Redesigning an antibody Fv against an AtuA-like ferredoxin-fold protein, one variant at a time

Target, an AtuA-like ferredoxin-fold domain-containing protein (possibly one domain of it): MKKIQLKKIAHARSGDKGDSSNVGLIAYKQEYYPILCAQVTPEAVRRHFSKIANGPVDRYEVPNLLALNFIIHDSLGGGGTESLKTDAQGKTHGMGLLEMEIEVPDDLIVA
Starting binder, an antibody Fv given as its VH and VL chains: VH: QVQLQQSGPELEKPGASVKISCKASGYTFTNYNMNWVKQSHGKSLEWIGLIIIQGGYTSYNQKFRGKATLTVDKSSSTAYMDLLSLTSEDSAVYFCARQKPSEENLDYWGSGTPVTVSS VL: DIELTQSPAIMSASPGEKVTMTCSASSSVFSIHWYQQKSGTSPKRWIYDTSKLASGVPGRFSGSGSGNSYSLTISSVEAEDDATYYCQQQRGLSITFGSGTKVEIK

The two are predicted to dock like this:
Amino acid sequence: MKKIQLKKIAHARSGDKGDSSNVGLIAYKQEYYPILCAQVTPEAVRRHFSKIANGPVDRYEVPNLLALNFIIHDSLGGGGTESLKTDAQGKTHGMGLLEMEIEVPDDLIVA
Amino acid sequence: QVQLQQSGPELEKPGASVKISCKASGYTFTNYNMNWVKQSHGKSLEWIGLIIIQGGYTSYNQKFRGKATLTVDKSSSTAYMDLLSLTSEDSAVYFCARQKPSEENLDYWGSGTPVTVSS
Amino acid sequence: DIELTQSPAIMSASPGEKVTMTCSASSSVFSIHWYQQKSGTSPKRWIYDTSKLASGVPGRFSGSGSGNSYSLTISSVEAEDDATYYCQQQRGLSITFGSGTKVEIK
């Protein structure tokens, strides 16, 4: 097993709804999807965002799109007319998620 | 009704190999991970490794690399563990345990397969 | 890797007593899971995600904790609670178990 960041095998999309953030994580290839499912758990995402999220994380699987959709509750610190929140470095939740490290088989070919 | 039916007790000589089976029923086999756990008599539980059944990917506890090999037969909904080069230290009860990929816990366990390595 | 240390290793209790056992992690974890194993049987998932009771688990059981320190409490023990309790965590794909706490009911 070797460690890689998610960005090597997936891309991400972010949006907000109320006090929650929606993050989609989409595998580049079908062979990557089971690896994402096994390692990018709600608890792993909650750990990854522990400094900015106080609520639970829900995960929804969309296998026909090779996607995992996350709802990260209590992640925005309030509402109003503002569209998106970023961290102290200006990163969206999708950009931040792609930095997560996971373990993959040594022989897995990544783009 | 979820069931994990494990193969029966094994008695083997040092240096031999054994293959333990875990037949799953009552759920979609390929939607879950399968873990294997060792319990020596009077000792705690040791995680051996898992197989991500859908992709066939395995991850092992470093202690068991080269000792254990995890495989599956999707058509029979059966997980297997091969133990190689048996010694008396391999005498234990071995469990298979199901894991939902979205969870970090083991929700159903097999009945266990005793393995005894005699000298 | 993360080590889980359970304390005490063995405890005795009389029916009706409150018992508390601990699971200490060598590094901070976000969740601990607990398994009950009676002599000669397979472990059963007992408490998961720190505080959620598995199906069929009596309400006298509870789990709590955060960071490095987690506990399982039985508010009023019964004879059927005589078992060994193991804690567990996962990081990435790697799982570790605690050494167990054996509860003996007199």

Residues were numbered sequentially along each chain shown, not by an antibody scheme. The prefix H: marks the binder's heavy chain and L: its light chain; residues without a prefix belong to the target. Every structure and every binding outcome here was computed by a prediction model; none was measured in an assay.

The site was centered on target helices carrying E31, P34, I35, C37, A38, Q39, P42, E43, R46 and R47. Strand residues R59 and E103 and loop residues M1, T41, S50, P105 and L108 completed it. It was therefore a mixed surface, with small and greasy patches beside acids and arginines.

In the starting model, the second heavy-chain loop (CDR-H2) covered the greasy part. H:I52 lay against P34 and A38, H:Q54 against P34, and H:Y57 against I35 and P105, with a hydrogen bond from its side chain to the backbone of E31. In CDR-H3, H:P101 met C37, while H:E104 hydrogen-bonded to T41 and formed a salt bridge with R47. On the light chain, L:F30 rested on R46, R47 and S50, L:L93 covered Q39, and L:D49 sat near E43, an acid beside an acid.

The first variant carried L:Q90->I, in CDR-L3, and was predicted to lose a great deal of affinity for the target. L:Q90 had made only slight contact with R47, yet with isoleucine the model no longer settled on a reliable placement. Perhaps a greasy side chain suited this polar, charged neighborhood poorly. The starting design remained the incumbent.

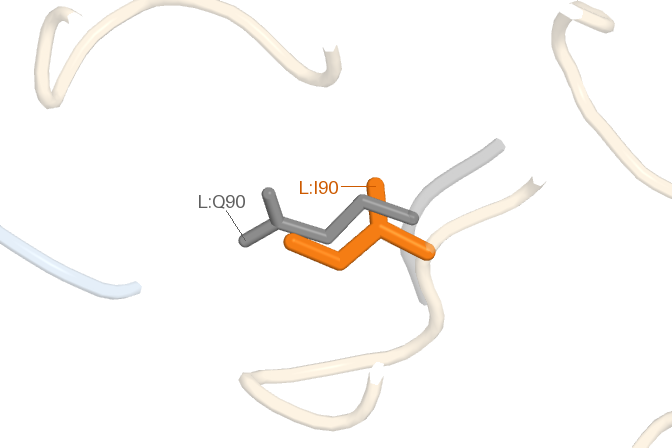
L:Q90->I, with the old side chain in gray and the new one in orange; the target would be blue, but none of its residues is close enough to be drawn. Each close-up shows one of several predicted models, with close polar atoms joined by dashes; the description keeps to bonds found in a majority of the models.

The next binder, bearing H:N33->L in CDR-H1, was predicted to outperform the incumbent. Asparagine had only grazed A38, whereas leucine rested firmly against it. A likely reason is that a greasy side chain matches alanine better than a polar one does. The substitution was carried forward, and this variant became the incumbent.

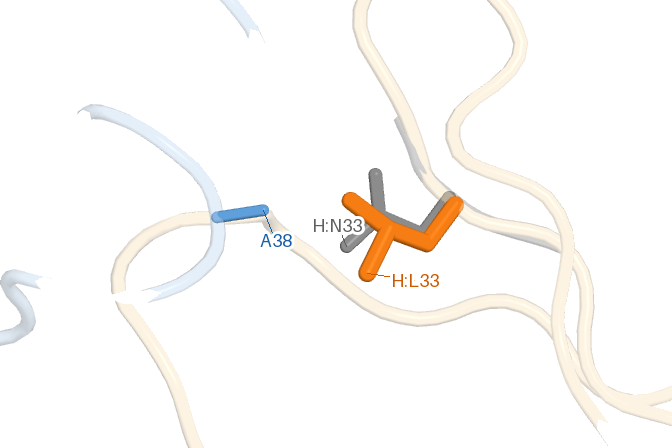
H:N33->L, drawn with A38 of the target.

Two substitutions were then made together, H:N105->H in CDR-H3 and L:R91->E in CDR-L3. Against the incumbent, the predicted binding came out about equivalent. Position H:105 had no steady target contact before or after. L:R91 had lain against R47 despite their matching positive charges; glutamate touched it only lightly, and H:E104 now also lay against E43. Losing the contact and losing the repulsion may have roughly cancelled. Neither substitution was kept.

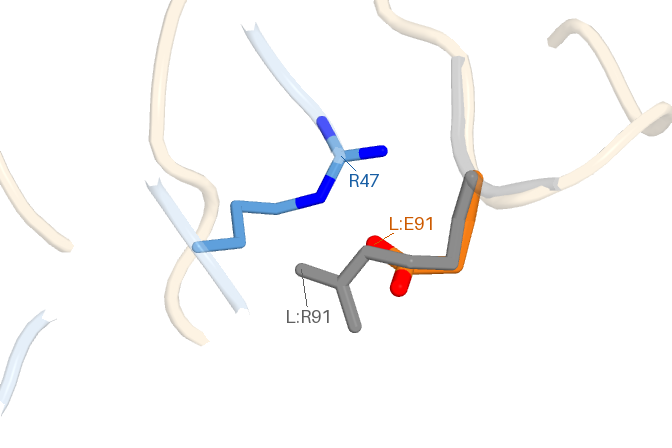
L:R91->E, drawn with R47 of the target.

Made in the incumbent, L:R91->I was predicted to preserve binding to the target, to within a small margin. Isoleucine, like glutamate, made only light contact with R47, and H:E104 again came to rest on E43. The arginine's contact therefore seemed dispensable, perhaps because it brought two positive charges together. The incumbent stood.

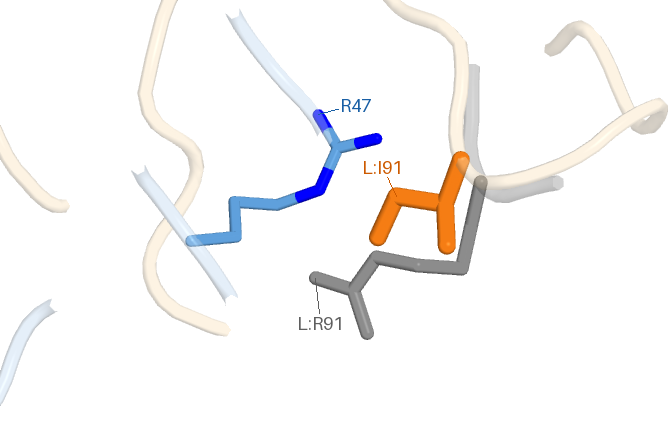
L:R91->I, drawn with R47 of the target.

The H:Q54->A variant, altered in CDR-H2, was predicted to bind about as well as the incumbent. Both the glutamine and the much smaller alanine lay against P34. Little of the glutamine beyond its first carbon appeared to be needed there. The substitution was not carried forward.

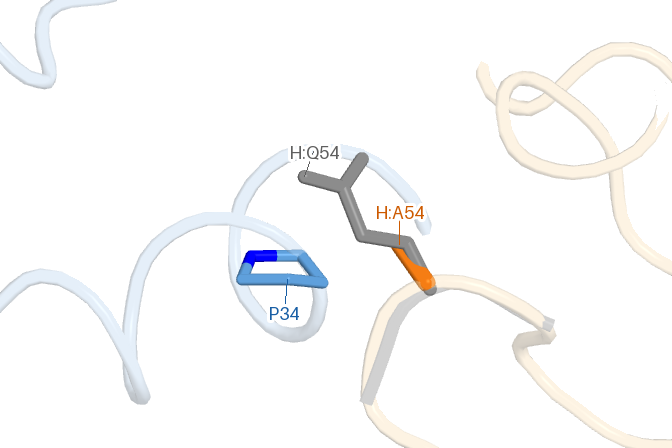
H:Q54->A, drawn with P34 of the target.

The change H:Y57->D, also in CDR-H2, was predicted to be strongly destabilizing for binding. Tyrosine had covered I35 and P105 and hydrogen-bonded to the backbone of E31; with aspartate, the model found no dependable arrangement of the complex. A small, charged side chain is a poor substitute for an aromatic ring against greasy residues, which probably contributed. The incumbent was unchanged.

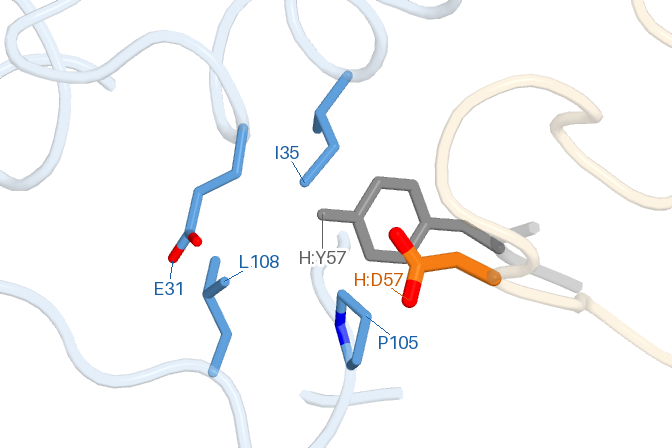
H:Y57->D, drawn with E31, I35, P105 and L108 of the target.

A double variant combined H:Y57->M with H:E104->T, and it was predicted to lose much of the incumbent's affinity. The tyrosine's contacts were those just described. H:E104 had held T41 by a hydrogen bond and R47 by a salt bridge. No trustworthy pose emerged, so the loss could not be divided between the two. Still, methionine has no ring or hydroxyl, and threonine has no charge to offer R47. Neither substitution was kept.

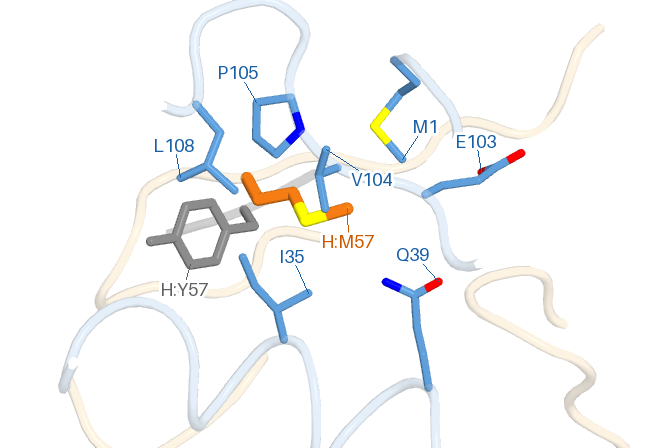
H:Y57->M, drawn with M1, I35, Q39, E103, V104, P105 and L108 of the target.

The binder bearing L:G92->L, in CDR-L3, was predicted to perform much like the incumbent. Glycine had only brushed R47, while leucine reached E103 and lay against it, and H:E104 gained contact with E43. The added contact brought no clear benefit, perhaps because a greasy side chain gains little from a charged partner. The incumbent stayed in place.

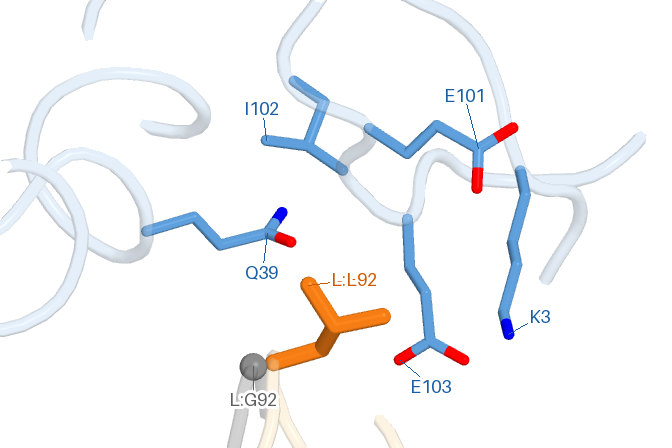
L:G92->L, drawn with K3, Q39, E101, I102 and E103 of the target.

With H:E104->Y in CDR-H3, predicted binding came out far worse than the incumbent's. The glutamate's hydrogen bond to T41 and salt bridge with R47 had no confident replacement, since the complex could not be placed reliably. Tyrosine is large and uncharged, so losing the negative charge opposite R47 is a plausible cause. The substitution was dropped.

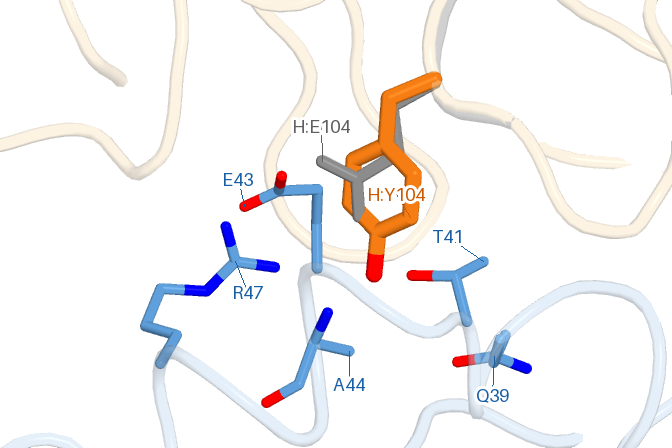
H:E104->Y, laid onto the earlier design's pose and drawn with Q39, T41, E43, A44 and R47 of the target.

H:L106->P in CDR-H3 and L:R91->E in CDR-L3 were next introduced together, and the pair was predicted to tighten binding to the target. Position H:106 had no steady target contact with either residue, and L:E91 no longer held R47, though H:E104 now lay against E43. The contacts do not explain the gain. Proline stiffens a backbone, which might have helped the loop, but neither substitution was tested alone in this background. Both were carried forward in the new incumbent.

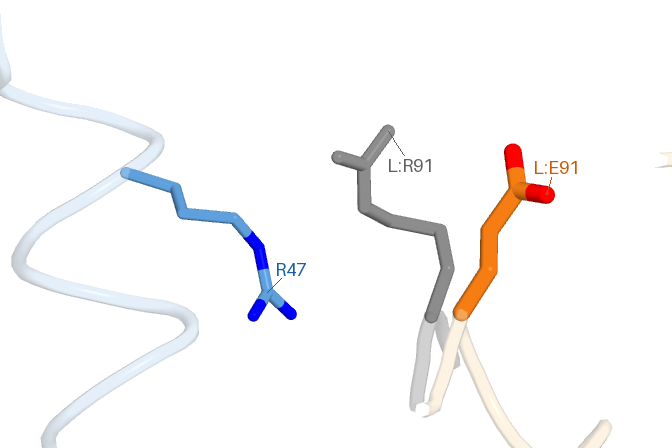
L:R91->E, drawn with R47 of the target.

The L:Q90->K variant returned to the CDR-L3 position altered in the first variant, and was predicted to bind more avidly than the incumbent. Lysine made only light contacts with A38, T41 and R47, while H:S59 in CDR-H2 came to rest on M1. Such slight changes do not account for the gain, particularly as lysine and R47 are both positive. Lysine was kept, and this variant became the incumbent.

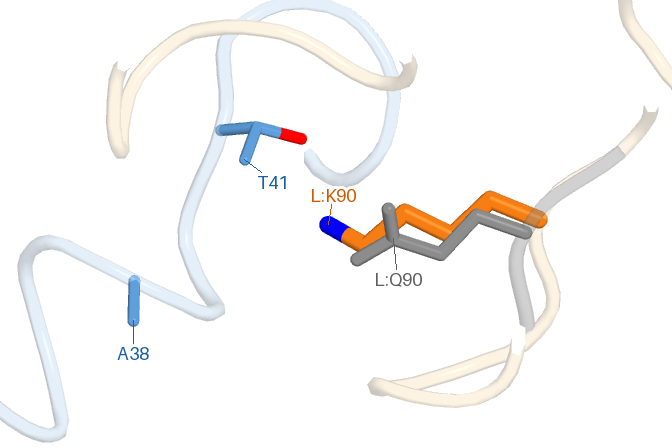
L:Q90->K, drawn with A38 and T41 of the target.

The pair H:L33->Y and L:K90->R was predicted to be strongly destabilizing for binding. H:Y33 only skimmed C37, A38 and R59, where leucine had rested firmly on A38. L:R90 gained a side-chain hydrogen bond to the backbone of A38, and H:Y57 and L:L93 picked up contacts with P34 and A38. Against that, H:Q54 lost P34, H:S59 lost M1 and H:P101 lost C37. The shifted interface may have cost more than it gained, but the two substitutions cannot be separated. The incumbent remained.

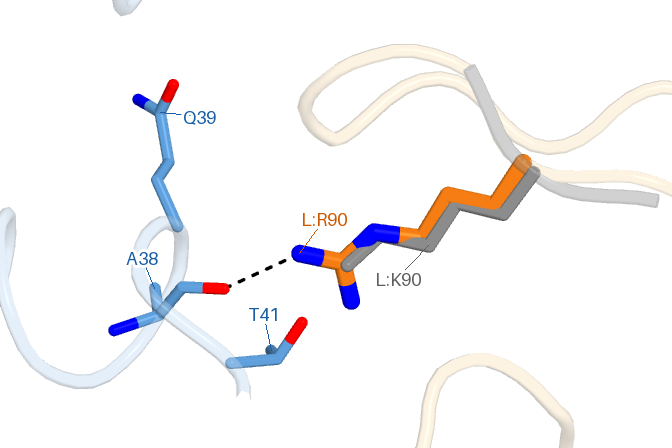
L:K90->R, drawn with A38, Q39 and T41 of the target.

The H:I53->V variant, in CDR-H2, was predicted to keep roughly the incumbent's affinity. Neither side chain touched the target steadily, and valine is only slightly smaller than isoleucine. H:S59 lost its contact with M1, which suggests that this contact mattered little. Valine was not carried forward.

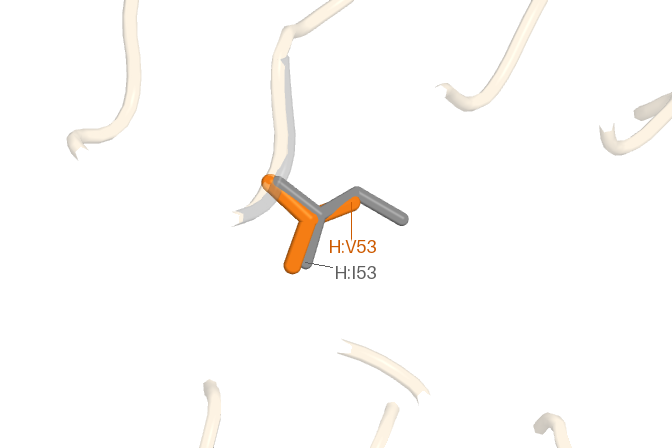
H:I53->V, with no target residue close enough to be drawn.

H:P101->S in CDR-H3 was combined with L:D49->R in CDR-L2, and the binder bearing both was predicted to fall far short of the incumbent. Proline had covered C37, and L:D49 had faced E43 with the same charge. Arginine might have been expected to attract E43, yet the model gave no reliable pose. Which substitution did the damage is unknown. Both were dropped.

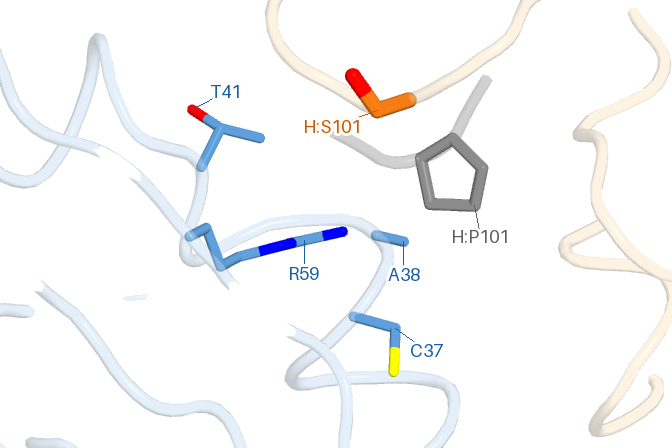
H:P101->S, drawn with C37, A38, T41 and R59 of the target.

Finally, H:Y57->R in CDR-H2 was paired with L:F30->Q in CDR-L1, and predicted binding was far worse than the incumbent's. The tyrosine had kept its contacts with E31, I35 and P105, and the phenylalanine had lain across E43, R46, R47 and S50. With both aromatic rings gone, the complex had no confident placement. Their removal may explain the loss, though the shares are unresolved. The incumbent stood.

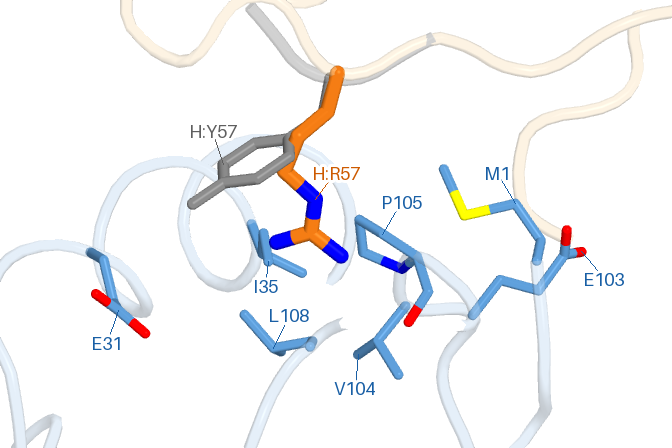
H:Y57->R, laid onto the earlier design's pose and drawn with M1, E31, I35, E103, V104, P105 and L108 of the target.

The best design overall was therefore the L:Q90->K variant, which also carried H:N33->L, H:L106->P and L:R91->E. It was predicted to bind far better than the starting binder.

Final design, VH and VL: VH: QVQLQQSGPELEKPGASVKISCKASGYTFTNYLMNWVKQSHGKSLEWIGLIIIQGGYTSYNQKFRGKATLTVDKSSSTAYMDLLSLTSEDSAVYFCARQKPSEENPDYWGSGTPVTVSS VL: DIELTQSPAIMSASPGEKVTMTCSASSSVFSIHWYQQKSGTSPKRWIYDTSKLASGVPGRFSGSGSGNSYSLTISSVEAEDDATYYCQQKEGLSITFGSGTKVEIK

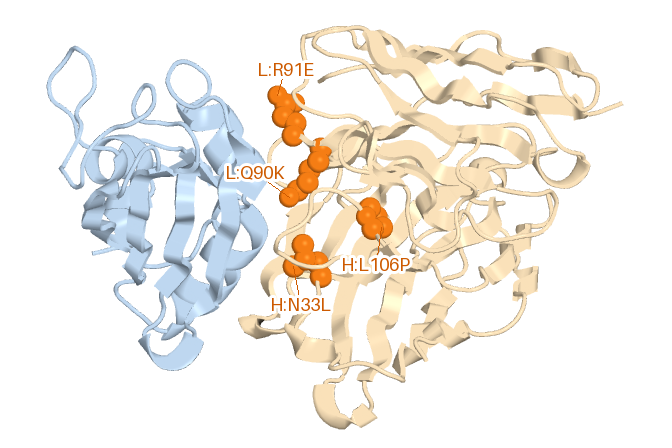
The whole final complex, with the target in pale blue, the binder in pale orange, and the side chains that differ from the start as orange spheres.

What this target wants, as far as the predictions go, is a greasy and aromatic heavy-chain surface beside a well-placed acid. At H:57 they favor tyrosine, which covers I35 and P105 and bonds to the backbone of E31; aspartate failed there alone, and methionine and arginine failed in pairs. At H:104 they favor glutamate near T41 and R47. Tyrosine failed there alone and threonine in a pair, although the final model no longer shows a distinct salt bridge to R47. At H:33, leucine against A38 is favored over asparagine, and tyrosine did poorly in a pair.

At L:90, lysine is favored over glutamine and isoleucine is to be avoided; arginine remains unresolved. H:54, L:91 and L:92 look tolerant, as does H:53 toward valine. H:P101, L:F30 and L:D49 are best left alone for now, since each was changed only alongside another residue in a variant that failed. H:I52 and L:L93 contact the target but were never varied, so their importance is still open.